# Substitutions in a minibinder against ketosteroid isomerase

The target was ketosteroid isomerase from Cyanobacteriota.

Target sequence: MPEASVQTLRVAEVAFQAFTQGLASGEWSPFLDQLSDDFTFWFPAGSFKGLNHGKEKAKAFFELASSLFPEGLTLTILQVVSNSTTVVFEVRSSGLMAGHPYENQAAIAFDVRDNKICAYREYLGVVFQLGQ

Starting binder sequence: SREERERKALIAEIRAALRILKRAIEIAKNAGGPKENIEMLESAYRMLEELLELAENNEIKDSEAASRKLYKAFKILVEAA

Predicted structure:
């Protein structure tokens, strides 16, 4: 339904703006407020590898992400693809890790239900390679 | 001097990396993260502590080896955190 897809995009874009702000500033409450109580997230590596349940664990994950980049991580949207329930943001990220340049690309999927984000999946692209 | 500026820059970079590693270790432990990931982060932390001591005492003899250690710590941070 075209109307449902438009609403799905609107909810996801509001949440994505809050997500971007969380990465820039470390303030995650605005993004966490967009998540459903049964929110899950999936990440391919690290301390939160696999499927993770609940907003308490989500808070820890997103706080870890922003803590790696104390000066902020900047996202550039490369493309947005959506259907009636899911929005995928293809992004390029850049920032400094302890003064060292970091870059990555990722696809971040938001599933939307009842005007909330009920699932987050992140698929990492090429990881920054020092001294290539 | 150039050498003194380079040493001070290295010290600042190592200290920043240690702060990030410490926070990442705290978060991973509190979230019940995989023990091997936490051990890798802690090993990187100790490696950089040793490097910091050498840099602060002006005892770095091989600047390329120091840079390789710092790079290794960043790789661990990206992969294990």
């Amino acid at each position: 339904m075209p109307e449902a897809s438009v609403q799905t995009l609107r909810v996801a874009e509001v949440a994505f703006q809050a997500f971007t702000q969380g990465l820039a500033s470390g303030e995650w409450s605005p993004f966490l407020d967009q998540l459903s109580d049964d929110f899950t997230f999936w990440f391919p590596a690290g301390s939160f590898k696999g499927l993770n349940h609940g907003k308490e664990k989500a808070k820890a994950f997103f706080e870890l992400a922003s803590s790696l980049f104390p000066e902020g991580l900047t996202l550039t949207i490369l493309q947005v693809v959506s259907n009636s329930t899911t929005v995928v943001f293809e992004v390029r990220s850049s920032g400094l890790m302890a003064g060292h340049p970091y870059e990555n690309q990722a696809a971040i999927a938001f599933d939307v239900r009842d005007n909330k984000i009920c699932a987050y999946r992140e698929y990492l692209g090429v990881v920054f390679q020092l001294g290539q | 001097s150039r050498e003194e500026r380079e040493r001070k820059a290295l010290i600042a970079e190592i200290r920043a990396a240690l702060r990030i590693l410490k926070r990442a270790i705290e978060i991973a432990k509190n979230a019940g993260g995989p023990k091997e990931n936490i051990e890798m982060l802690e090993s990187a932390y100790r490696m950089l502590e040793e490097l910091l001591e050498l840099a602060e005492n002006n005892e770095i003899k091989d600047s390329e080896a120091a840079s390789r250690k710092l790079y290794k710590a960043f790789k661990i941070l990206v992969e294990a955190a």

Nothing here was measured experimentally; both the structures and the effects on binding were computational predictions.

1. Changing I to Y at position 27 of the binder gave a variant that ranked far lower than the starting design, which remained the reference. In helix 1, I27 had rested against target F48, A60, E63 and L64. With tyrosine, no reliable binding pose was predicted, so the longer, polar-tipped ring probably did not fit a space suited to a compact aliphatic side chain.

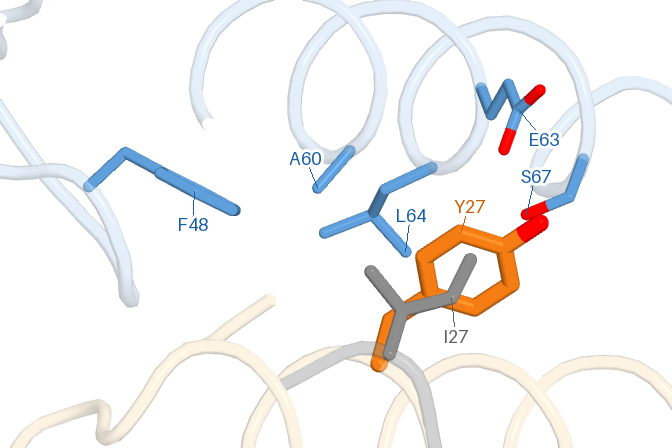
I to Y at binder position 27, with the old side chain in gray, the new one in orange and target F48, A60, E63, L64 and S67 in blue. The close-ups each come from a single predicted structure, whose polar contacts are dashed; the description keeps to bonds found in a majority of the models.

2. With A to E at position 24, predicted affinity was far lower. This helix 1 alanine had only grazed target L64, and the glutamate variant could not be placed on the target with confidence. Slight contact did not necessarily mean spare room: the substitution may have forced a larger, charged group against a hydrophobic surface.

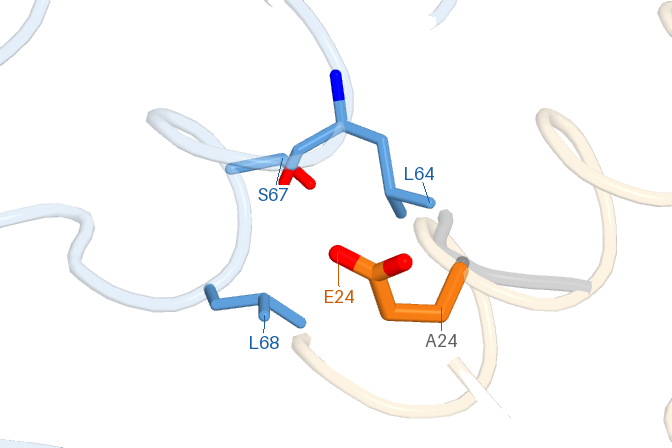
A to E at binder position 24, overlaid on the earlier design's pose, with target L64, S67 and L68.

3. A variant combining A to F at position 31 with Y to R at position 71 ranked about level with the reference and was not kept. In helix 1, F31 retained alanine's contact with target F48 and also reached K57 and A60, while binder I27 lost touch with A60. In helix 3, position 71 exchanged target L130 for H100. The substitutions may each have been neutral or may have offset one another.

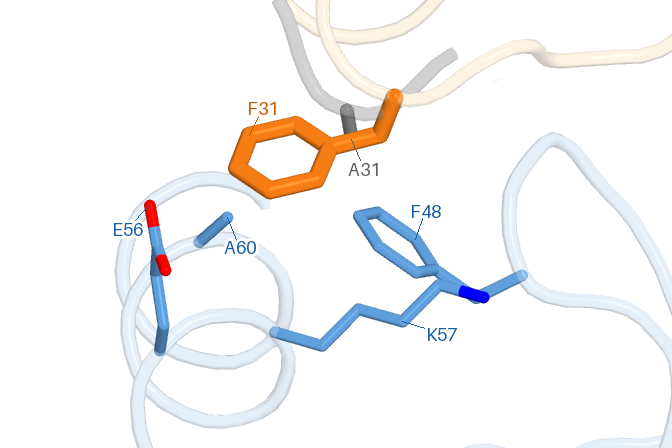
A to F at binder position 31, with target F48, E56, K57 and A60.

4. Substituting E to M at position 13 left predicted affinity essentially unchanged, and the reference stood. The helix 1 glutamate had hydrogen-bonded to target H100, whereas methionine only brushed A98, G99 and H100. The hydrogen bond from binder N37 to the backbone of target G46 also disappeared, suggesting that neither bond was essential.

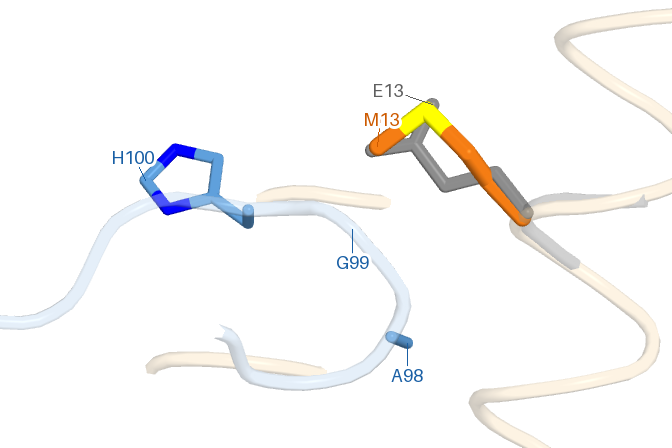
E to M at binder position 13, beside target A98, G99 and H100.

5. The variant with V to L at position 78 ranked higher and became the reference. Both side chains packed from helix 3 against target M97 and Y102, and binder I20 lost its contact with target A98, so the contacts alone did not explain the gain. Leucine may have filled this hydrophobic site more fully, and it generally suits a helix better than the β-branched valine.

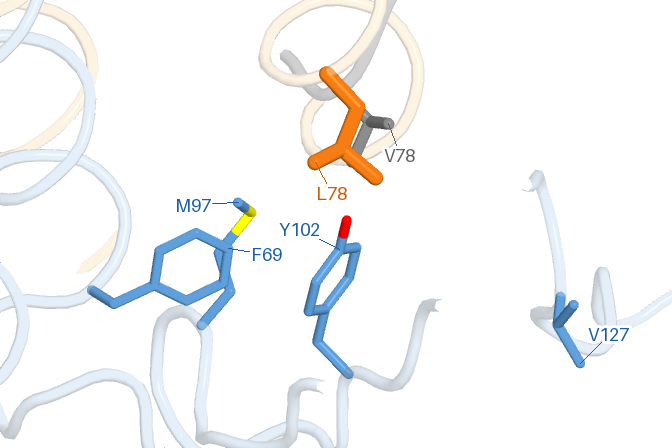
V to L at binder position 78, with target F69, M97, Y102 and V127.

6. After N to D at position 37, predicted affinity was far lower than for the new reference. The helix 2 asparagine had hydrogen-bonded to the backbone of target G46, but aspartate made only marginal contact with G46 and S47. Binder I27 also lost contact with target E63. Because variant 4 had shed the G46 bond without penalty, the likelier cost was placing a negative charge, with no hydrogen to donate, near the loop's backbone carbonyls.

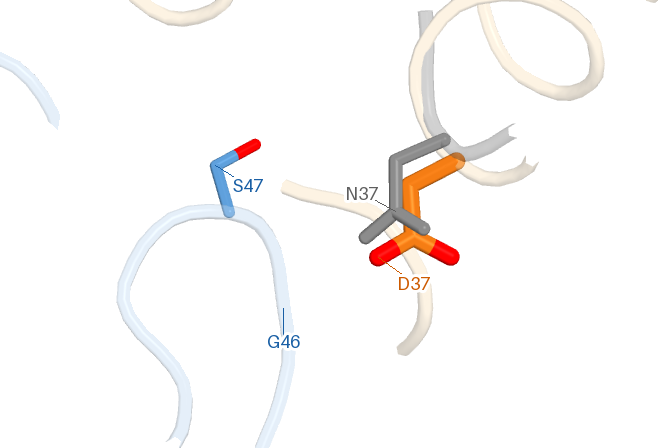
N to D at binder position 37, next to target G46 and S47.

7. Together, R to M at position 23 and A to G at position 81 ranked far lower. R23 in helix 1 had formed a salt bridge with target E63, while the binder's terminal A81 had lain against target L64 and shared a backbone hydrogen bond with S47. The variant yielded no dependable pose. Loss of the positive charge, loss of the methyl group or a more flexible chain end could each have contributed.

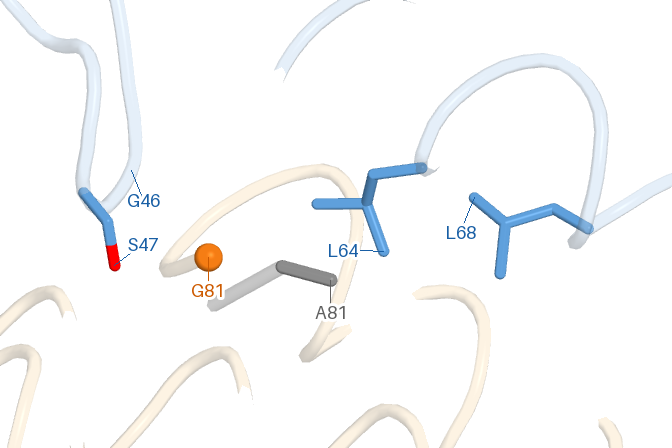
A to G at binder position 81, with target G46, S47, L64 and L68.

8. Changing I to L at position 20 lowered predicted affinity sharply. From helix 1, isoleucine had contacted target L68 and P70; leucine kept both and added M97 and A98. Elsewhere, packing was lost between binder E13 and target H100 and between binder I27 and target E63. The different branching may have shifted how the helix sat, so that extra neighbors at one position did not give a better overall fit.

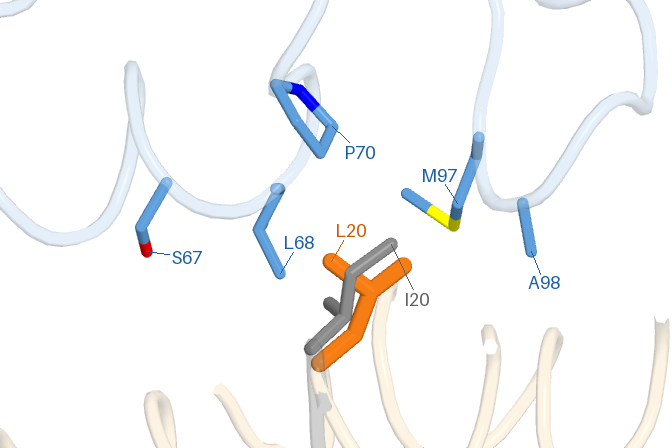
I to L at binder position 20, with target S67, L68, P70, M97 and A98.

9. Pairing E to N at position 13 with Y to E at position 71 made little difference to the ranking, and neither was carried forward. Binder N13 gave up the hydrogen bond and packing with target H100 and merely skimmed A98 and G99. Position 71 went from faint contact with target Q132 to faint contact with H100, while binder I27 traded target E63 for F48. Both substituted positions appeared peripheral, in line with variants 3 and 4.

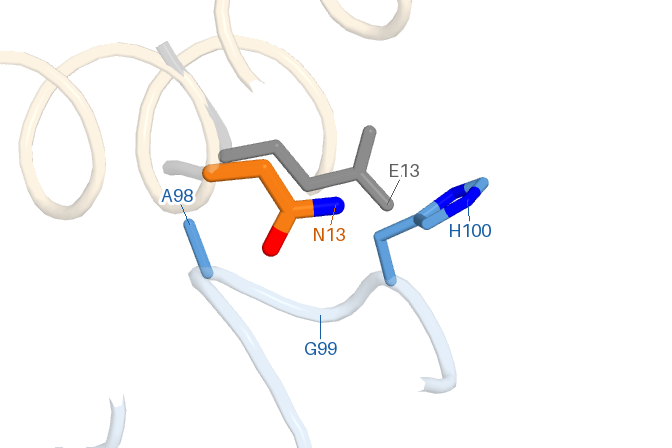
E to N at binder position 13, near target A98, G99 and H100.

10. With A to W at position 81, the design ranked far lower. Tryptophan reached target A65, L68 and F69, but alanine's contact with L64 and its backbone hydrogen bond to S47 were gone. Binder N37 switched its hydrogen bond from target G46 to S47. Accommodating the large ring probably pulled the binder's terminus out of its backbone pairing with the target loop.

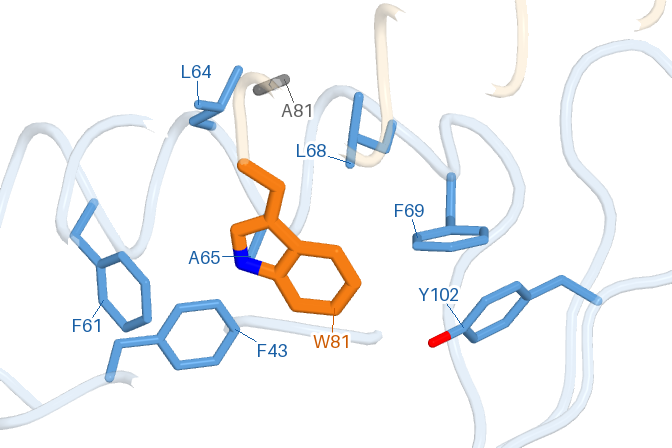
A to W at binder position 81, among target F43, F61, L64, A65, L68, F69 and Y102.

11. The substitutions I to Y at position 20 and L to R at position 77 gave far lower predicted affinity. Binder I20 had covered target L68 and P70, and L77 in helix 3 had leaned on target M97. The modelled placement of the variant was uncertain. A bulky ring and a charge both faced a largely nonpolar patch, and either might have disrupted it.

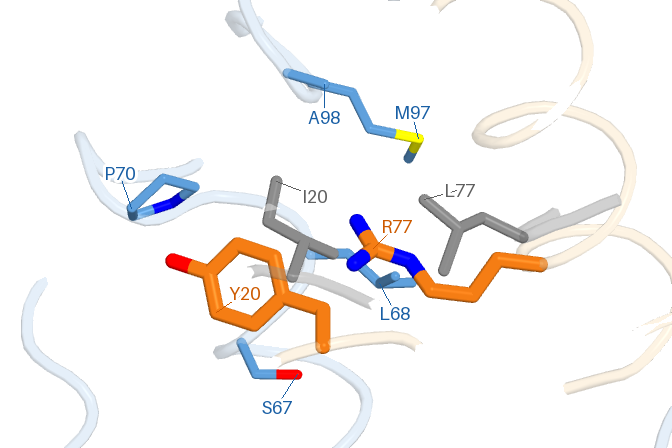
I to Y at binder position 20 and L to R at position 77, with target S67, L68, P70, M97 and A98.

12. Substituting F to L at position 74 raised predicted affinity greatly, and this variant, which also carried L78, became the reference. In helix 3, phenylalanine had contacted target M97, A98 and H100. Leucine kept M97 and H100 and exchanged A98 for L130, which binder L78 now reached as well. The smaller side chain plausibly let the helix settle more snugly against the target while preserving hydrophobic contact.

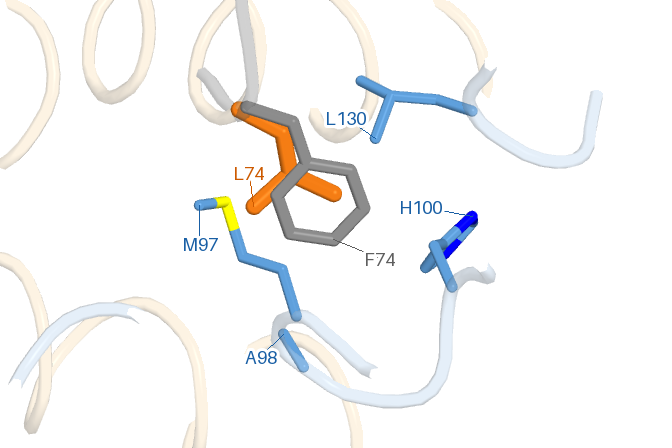
F to L at binder position 74, with target M97, A98, H100 and L130.

13. A variant with N to Y at position 37 and A to N at position 81 ranked far lower than that reference. Binder Y37 lay against target G46 without the former hydrogen bond. Binder N81 touched target L64 and L68 but no longer paired with the S47 backbone, and binder Y71 lost contact with target L130. Losing both polar links to the same loop may have been costly, although the substitutions were not tested separately.

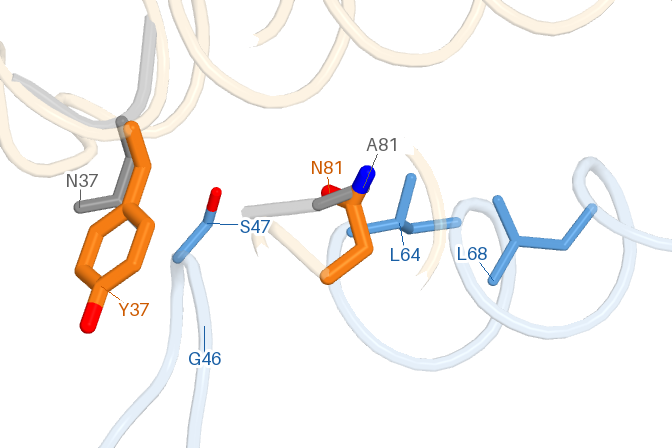
N to Y at binder position 37 and A to N at position 81, with target G46, S47, L64 and L68.

14. For I to W at position 27, predicted affinity was much lower. Isoleucine had spanned target A60, E63 and L64, of which tryptophan retained only A60. Binder L77 gained contact with target L68, but binder L78 and A81 parted from target L130 and L64, respectively. As with tyrosine in variant 1, a large aromatic group seemed to prevent close seating, here with effects extending to helix 3.

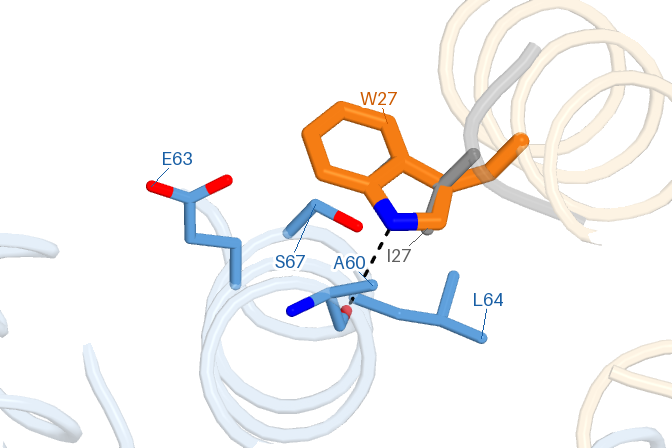
I to W at binder position 27, facing target A60, E63, L64 and S67.

15. Combining A to Y at position 24 with L to V at position 74 produced a far lower ranking. Binder A24 had sat just within reach of target L64, and binder L74 had engaged target M97, H100 and L130. No trustworthy complex emerged for the variant. Crowding at position 24 would agree with variant 2, but the shorter valine might also have fallen short of leucine's partners.

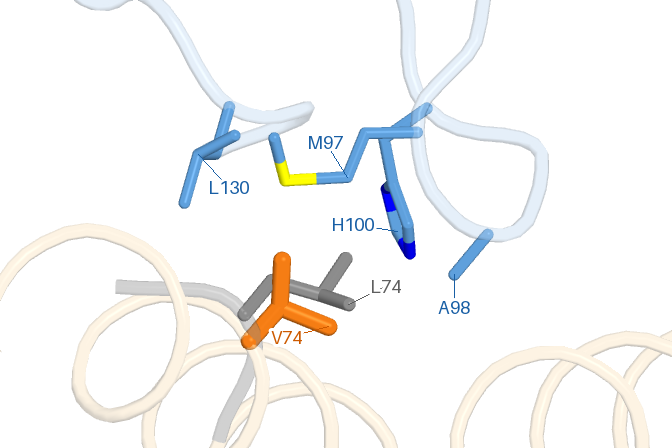
L to V at binder position 74, with target M97, A98, H100 and L130.

16. With A to L at position 28 and A to Y at position 80, the variant ranked higher and became the reference. In helix 1, A28 had scarcely reached target S47, whereas leucine packed against S47, F48 and L64. In helix 3, Y80 kept alanine's backbone hydrogen bonding to target S47. Binder I20 regained target A98 and binder N37 gained a hydrogen bond to target S47, while binder A31 lost target F48. The added packing was a plausible contributor, but the gain could be assigned only to the pair.

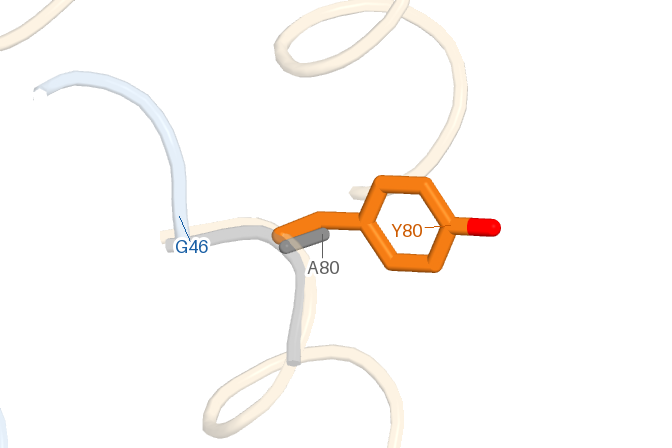
A to Y at binder position 80, with target G46.

Variant 16 was the best design overall, with far higher predicted affinity than the start and a confidently modelled interface. It carried A to L at position 28, F to L at position 74, V to L at position 78 and A to Y at position 80.

Final binder sequence: SREERERKALIAEIRAALRILKRAIEILKNAGGPKENIEMLESAYRMLEELLELAENNEIKDSEAASRKLYKALKILLEYA

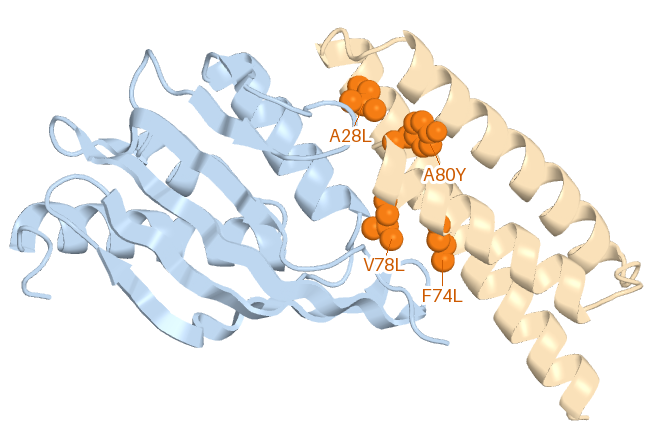
The final complex, with the target in pale blue, the binder in pale orange and side chains that differ from the start as orange spheres.

Against this target, the predictions favored a binding face of medium-sized aliphatic side chains. On binder helix 1, this meant isoleucine at position 20 against target L68, P70 and A98, and isoleucine at 27 against target A60, E63 and L64. Leucine at 28, favored together with tyrosine at 80, extended that face to target S47 and F48. On helix 3, leucines at 74, 77 and 78 gathered around target M97, with 74 and 78 also reaching L130.

At the target's G46–S47 loop, the predictions favored a neutral asparagine at binder position 37 and backbone hydrogen bonds from positions 80 and 81, with alanine at 81. Binder positions 13, 31 and 71 tolerated the substitutions tried. The changes to avoid were large aromatics at 27 or 81, a negative charge at 24 or 37, and even the shift to leucine at 20. Tyrosine at 24, arginine at 77 and removal of the binder's R23 salt bridge were disfavored only in paired substitutions, so their individual costs remained uncertain.